# Mutating a helical minibinder against a Ligase-CoA domain protein

Our target was a Ligase-CoA domain-containing protein from Nanoarchaeota. The site lay toward the end of its chain, on a surface of helices and neighboring loops, and a 70-residue minibinder faced it with two helices. Every structure and outcome here is a computed prediction, with no assay behind it.

The target sequence: MVIYIYTNGGGEGVLTTDALEENNIKIEETPEDVKEKLKSILPSFASFHNPIDTTAQANEDQYIEGLKILLNDPRTEGIIAILLPQLPFFTEKFPEKLSKIINKKIPLVFLIYGGGFTEQIKIYVEEYLPVFESPEEAAKALSFLLRLKRNNWI

The starting binder: MPRNVGPNDEVEAQDVRDQLGSLEESAVKFLAGAAAGGDGANFVKQQIRVAEKYVELERLKRRLAEQLAQ

This is the structural model for those sequences.
Amino acid sequence: MVIYIYTNGGGEGVLTTDALEENNIKIEETPEDVKEKLKSILPSFASFHNPIDTTAQANEDQYIEGLKILLNDPRTEGIIAILLPQLPFFTEKFPEKLSKIINKKIPLVFLIYGGGFTEQIKIYVEEYLPVFESPEEAAKALSFLLRLKRNNWI
Amino acid sequence: MPRNVGPNDEVEAQDVRDQLGSLEESAVKFLAGAAAGGDGANFVKQQIRVAEKYVELERLKRRLAEQLAQ
């Protein structure tokens, strides 16, 4: 079972890894078959280790398809998805597209730093998913949801 | 001492811990029900409610613990 950090910025991936470890959550390596699927979708400079780094070159469709690959993999236990303000290839349609793929029973938390265009994205995503503006809060939220899931919802 | 530290502060801290326990119990029931029903949209909505409340209570718990340590 794998907990992913899925980010468009590597520095935030590191901070979020540390925040998860403070909550006794250790992320694991991306399975090789998942890496191959992501390589076919994401930009050439992307990293497919965990944290997965799409880079700022990913457009909204690439980001969505990569996230969908993770959500559809039965080994995925939970995800923190990260959006930094530098979204030159995203549009106001991103939250609607995202809403069409988040129908899985998997804990999913967004870390979205506001400001400029990203603030519009954040406001709409908050209607569908838990959204936080710090790695510490996002990690606490995911940790709680994972604890509930691991107790078999009993 | 800049704050009123005393027995009422410990009662307030215990109250927050009780609220965390109550949240955890109800969240387990709600999420288990949503998972059993097969409706991903209901599961997602319950995630929002429980995640936000948990973070709020943990923030308050930390603040009260720091006040009690002074």
């Amino acid at each position: 079972m794998v907990i992913y950090i899925y980010t468009n910025g590597g520095g935030e991936g590191v901070l979020t890894t540390d925040a998860l470890e403070e909550n006794n959550i250790k992320i694991e390596e991306t399975p090789e078959d998942v890496k191959e699927k992501l390589k076919s979708i994401l930009p050439s400079f992307a990293s497919f280790h965990n944290p997965i780094d799409t880079t700022a070159q990913a457009n909204e469709d690439q980001y969505i398809e990569g996230l969908k690959i993770l959500l559809n993999d039965p080994r995925t236990e939970g995800i923190i998805a990260i959006l930094l303000p530098q979204l030159p290839f995203f549009t106001e349609k991103f939250p609607e597209k995202l809403s069409k793929i988040i129908n899985k029973k998997i804990p999913l938390v967004f870390l979205i730093y506001g400001g400029g265009f990203t603030e519009q994205i954040k406001i709409y995503v908050e209607e569908y998913l838990p959204v936080f503006e710090s790695p510490e809060e996002a990690a606490k939220a995911l940790s709680f949801l994972l604890r509930l899931k691991r107790n078999n919802w009993i | 001492m800049p704050r009123n530290v005393g027995p009422n502060d410990e009662v307030e801290a215990q109250d927050v811990r009780d609220q965390l326990g109550s949240l955890e119990e109800s969240a387990v029931k709600f999420l288990a029900g949503a998972a059993a029903g097969g409706d991903g949209a209901n599961f997602v909505k319950q995630q929002i409610r429980v995640a936000e409340k948990y973070v709020e209570l943990e923030r308050l718990k930390r603040r009260l613990a720091e006040q009690l340590a002074q």

Each variant was made from the best binder so far, the incumbent, and compared with it. All mutations were in the binder.

## E24Q, L31N and Y54R

In binder helix 1, E24 touched target F144 and formed a salt bridge with R147, while L31 met target L148 and W153. In helix 2, Y54 lay against target K140 and F144. Following E24Q, L31N and Y54R, the predicted complex was less stable. The binder had no reliable placement. Losing a charge pair and nonpolar surface may have hurt, but we could not separate the three effects.

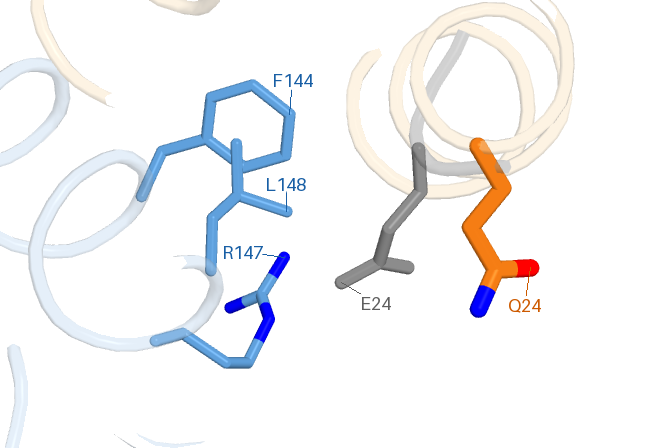
E24Q is overlaid on the earlier pose, with the old side chain gray, the new one orange, and target F144, R147 and L148 blue. Only one of the repeated predictions is pictured each time, with dashes for its possible hydrogen bonds; some don't hold up in repeat predictions, and the text doesn't count them.

## R59Y

R59, on helix 2, formed a salt bridge with target E137. Introducing R59Y gave us a decline in predicted binding. The pose was uncertain, but a neutral tyrosine presumably could not replace arginine's attraction to the glutamate.

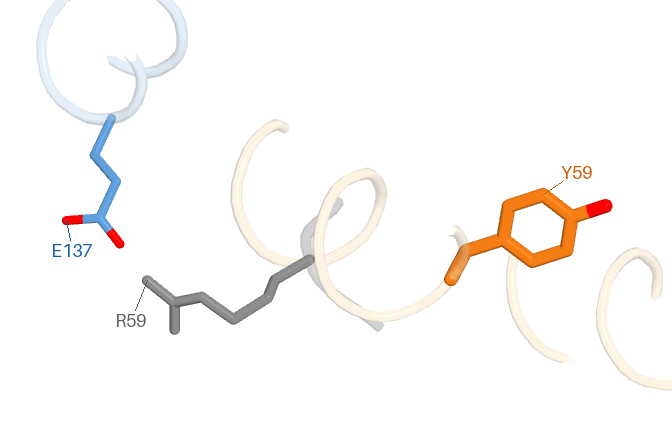
R59Y is overlaid on the earlier pose beside target E137.

## L23Y, A32W and R59N

On helix 1, L23 touched target F144 and A32 touched target W153, while R59 paired with target E137. The L23Y, A32W and R59N variant was predicted to bind more weakly than the incumbent. Its contacts were unresolved. Crowding by two large rings, the missing charge, or both could have been responsible.

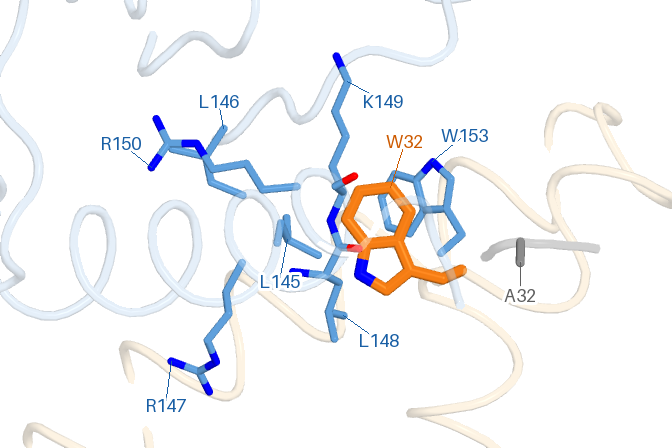
A32W is overlaid on the earlier pose near target L148 and W153.

## V50E

V50, on helix 2, rested against target F144. By prediction, V50E likely disfavored complex formation. No dependable pose emerged. Burying a carboxylate against an aromatic ring would probably strip away its water with little in return.

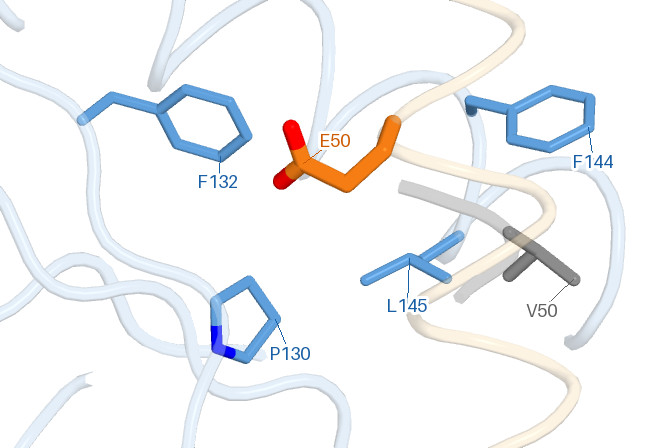
V50E is overlaid on the earlier pose near target F144 and L145.

## L23V, F43V and V55Q

L23 met target F144. On helix 2, F43 touched target K105, I106 and W153, and V55 sat among target F132, E137 and A141. As for L23V, F43V and V55Q together, predicted binding suffered. The arrangement was unclear, though two smaller side chains and a more polar one could each have loosened the packing.

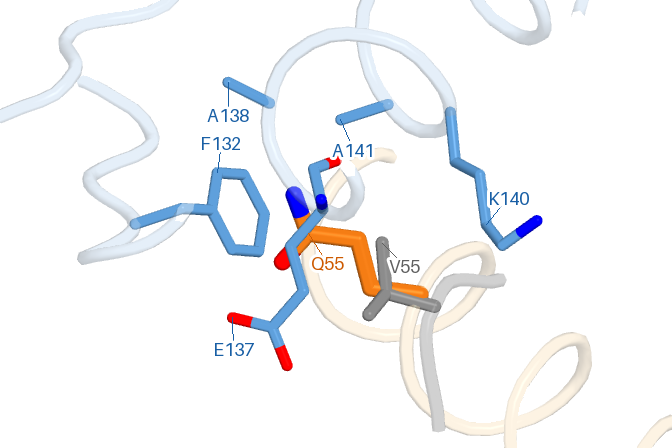
V55Q is overlaid on the earlier pose near target F132, E137 and A141.

## A32L, A35G and F43W

A32 and F43 shared target W153, with F43 also touching target K105 and I106. A35, on helix 1, made a backbone hydrogen bond to target K105. When A32L, A35G and F43W were modeled, the complex was destabilized. Without a trustworthy pose, we could only suspect added bulk, or glycine's tendency to loosen a helix.

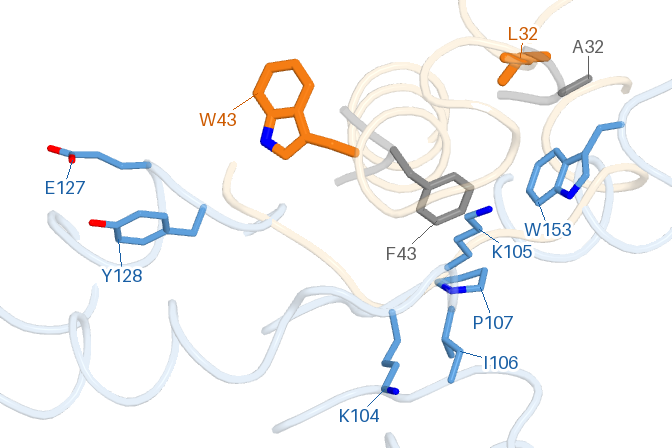
F43W and A32L are overlaid on the earlier pose near target K105, I106 and W153.

## E24D

E24 lay against target F144 and reached the positive charge of R147. Following E24D, the computed complex was less stable, so the starting design remained the incumbent. The new geometry was uncertain. Aspartate kept the charge but was one carbon shorter, suggesting that reach mattered.

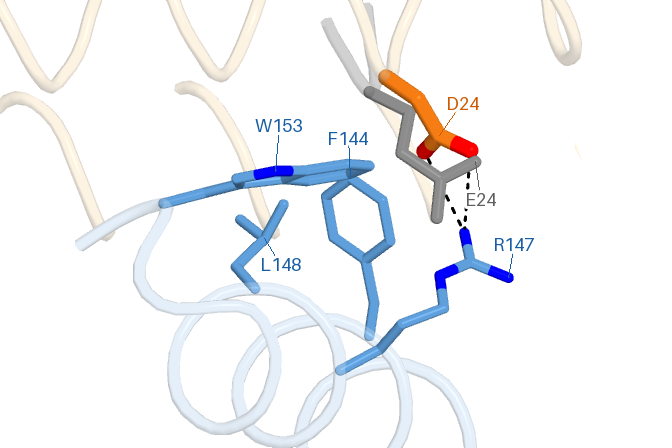
E24D appears near target F144 and R147.

## L31F

L31 sat against target L148 and W153. Introducing L31F gave us an improvement in predicted binding, and this variant became the incumbent. F31 touched only target L148, while over on helix 2, E52 gained contact with target F132 and E58 with target K140. The larger ring may have adjusted how the whole binder sat, since its own contacts did not explain the gain.

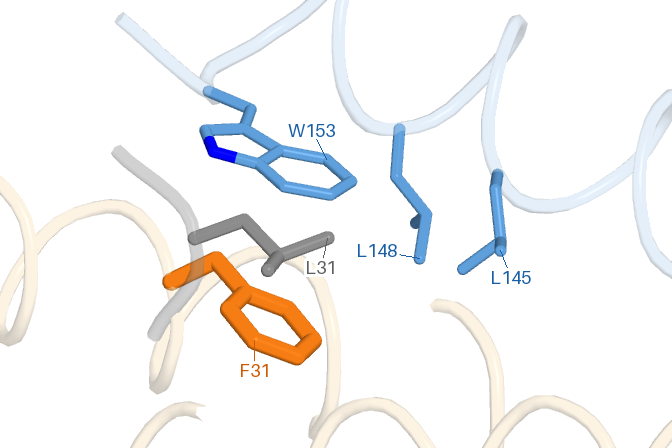
L31F appears with target L145, L148 and W153.

## L23V

L23 still leaned on target F144. The L23V variant was predicted to be a far weaker binder than the incumbent. It could not be placed with confidence. Valine, shorter and branched close to the backbone, probably reached the ring poorly and suited the helix less well.

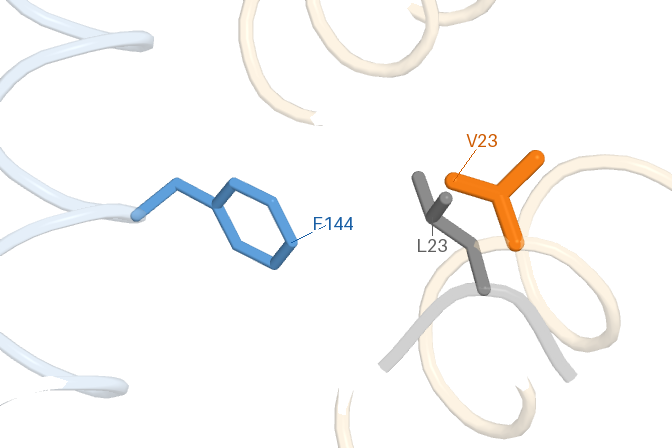
L23V appears beside target F144.

## E58R

In the incumbent, E58 touched target K140. The modeling suggested that E58R likely disfavored complex formation. No clear pose resulted, but reversing the charge beside a lysine plausibly turned attraction into repulsion.

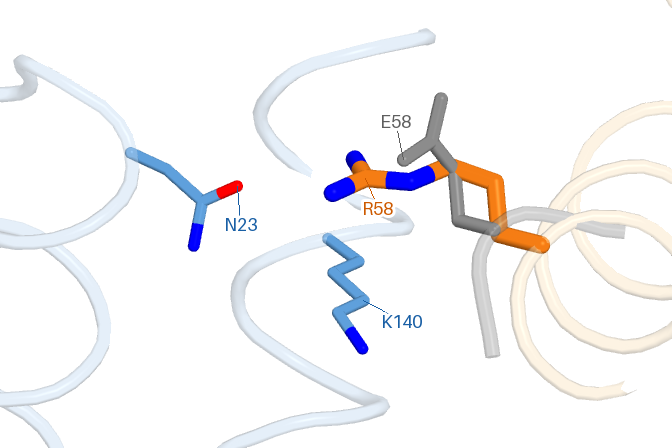
E58R appears with target N23 and K140.

## I48L

I48, on helix 2, nestled against target Y128, L129 and P130. In the case of I48L, predicted binding suffered. Leucine kept the first two contacts but lost P130. Elsewhere, F43 picked up target K105 and I154, V44 moved from target Y128 to I102, and E52 and E58 lost target F132 and K140. A change in branching alone seemed to have shifted the wider interface.

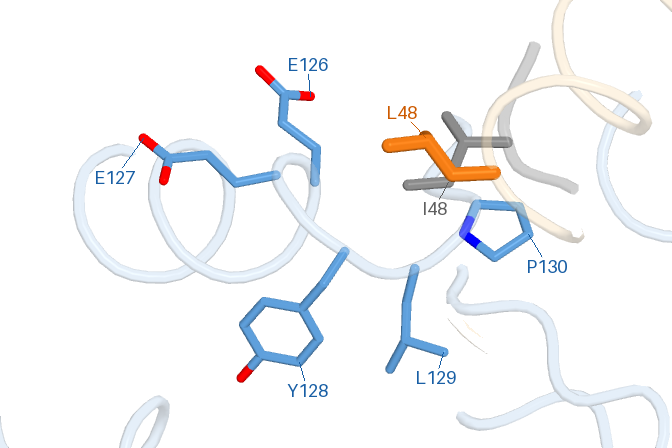
I48L appears with target Y128, L129 and P130.

## V44L

V44, on helix 2, touched target Y128 in the incumbent. When V44L was modeled, the complex was greatly stabilized, and the mutation joined L31F in a new incumbent. L44 met target I102 instead. Valine had touched I102 in other designs, so the benefit probably came from the longer leucine fitting that nonpolar residue more snugly.

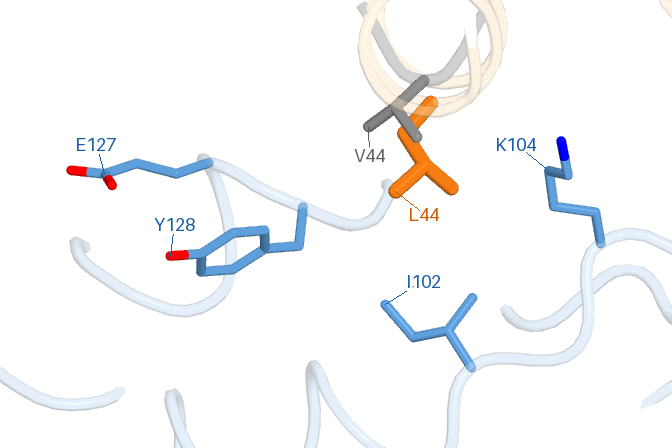
V44L appears with target I102, K104 and Y128.

## M1G, G40E and E52K

M1, in a loop, had no lasting target contact. On helix 2, G40 grazed target K104 and E52 lay against target F132. Following M1G, G40E and E52K, the predicted complex was more stable, and all three were carried forward. K52 kept the F132 contact and added a hydrogen bond to the backbone of target V131, while G1 and E40 had no consistent partner. Lysine's ability to donate to a backbone carbonyl offered a plausible explanation, but no variant tested E52K alone.

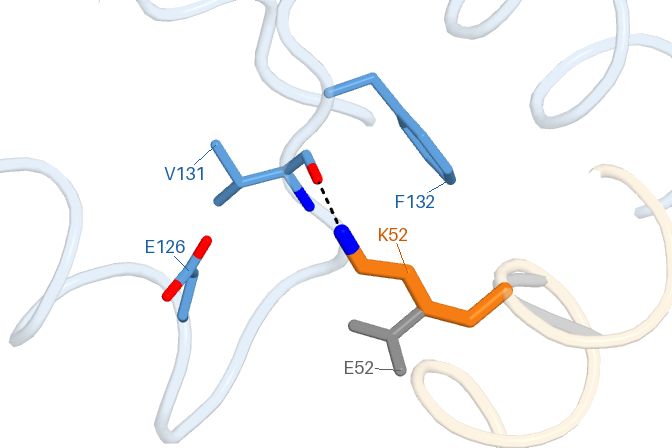
E52K appears with target E126, V131 and F132.

## G33A

G33, on helix 1, made no persistent contact with the target. Introducing G33A gave us essentially no shift in predicted binding, and the incumbent stayed. Alanine found no partner either, and any help it gave the helix apparently mattered little.

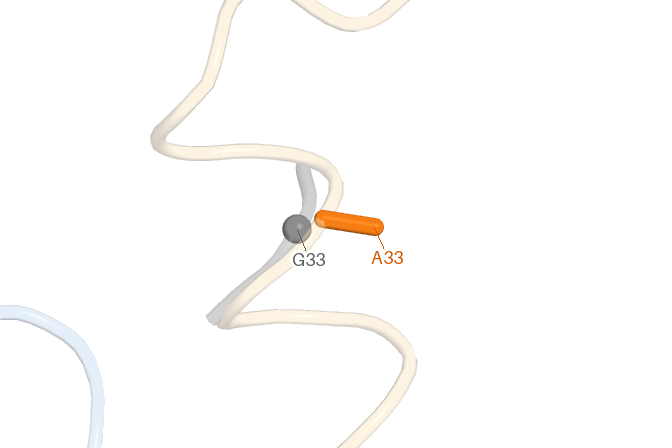
G33A appears with no target residue close enough to draw.

## F31L

F31 rested on target L148, and F31L restored the starting residue. This variant was about level with the incumbent in predicted binding, so F31 stayed. Leucine touched target W153 instead. Phenylalanine's earlier advantage seemed to depend on context, perhaps fading once helix 2 had changed.

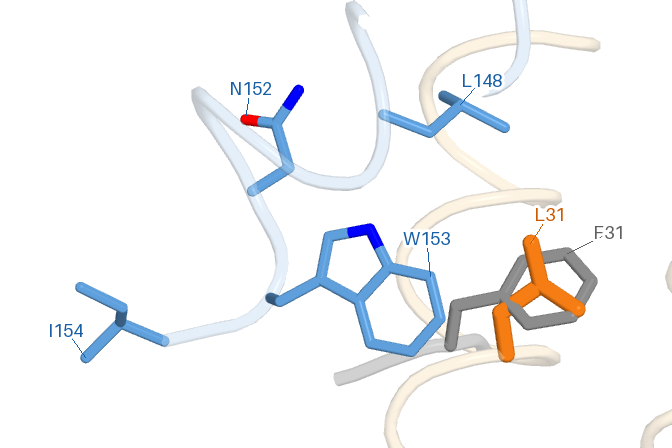
F31L appears with target L148 and W153.

## L23V, F31L and I48K

L23 touched target F144, F31 touched target L148, and I48 covered target Y128, L129 and P130. Together, L23V, F31L and I48K likely disfavored formation of the modeled complex. V23 lost steady contact, and L31 met target I154. K48 kept isoleucine's partners and hydrogen-bonded to the backbone of target E126. E40 gained contact with target N103 and a hydrogen bond to the K104 backbone, and Y54 gained one to target R147. These additions apparently could not offset the costs, possibly lost packing at position 23 or a partly buried lysine.

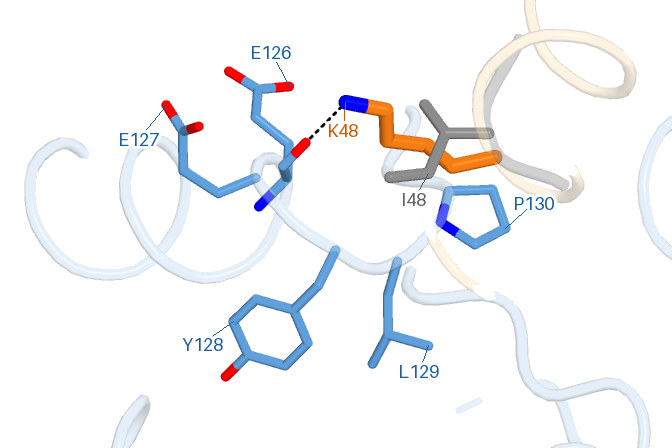
I48K appears with target E126, Y128, L129 and P130.

## A27V, F31Q and A51W

A27 and F31, on helix 1, both touched target L148, while A51, on helix 2, fitted against target P130 and L145. When it came to A27V, F31Q and A51W, predicted binding suffered badly. No credible pose remained. Enlarging two closely packed alanines may have caused clashes, and glutamine was probably a poor partner for the target's leucine, but no single mutation could be blamed.

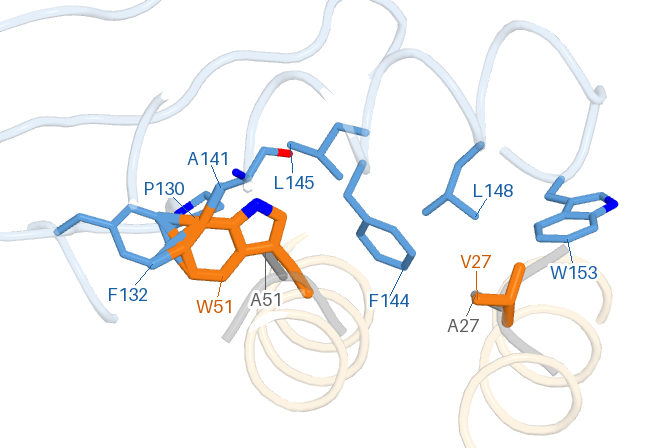
A51W and A27V appear with target P130, L145 and L148.

## M1G, L31F, G40E, V44L and E52K together

The best design overall carried these five mutations. It was predicted to bind far better than the start, with a confidently modeled interface.

Its sequence: GPRNVGPNDEVEAQDVRDQLGSLEESAVKFFAGAAAGGDEANFLKQQIRVAKKYVELERLKRRLAEQLAQ

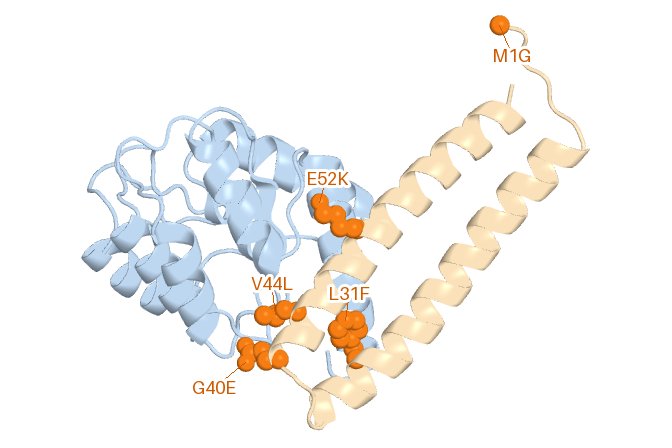
The whole final complex shows the target in pale blue and the binder in pale orange, with side chains that differ from the start as orange spheres.

So what did this target want? The predictions favored a closely fitted nonpolar face. The clearest cases on the binder were leucine at 44 against target I102, leucine at 23 and valine at 50 against target F144, and isoleucine at 48 across target Y128, L129 and P130. Position 31 accepted either phenylalanine or leucine in the final background. Small A27 and A51, nonpolar V55, and aromatic F43 and Y54 filled out that face, though they were only changed in combinations.

Around it, the predictions favored complementary charges with enough reach: binder E24 for target R147, binder R59 for target E137, and glutamate over arginine at 58 near target K140. Lysine at 52 may have helped through the backbone of target V131. They argued against shortening L23 or E24, putting glutamate at 50, removing the salt bridges and, more tentatively, crowding the interface alanines.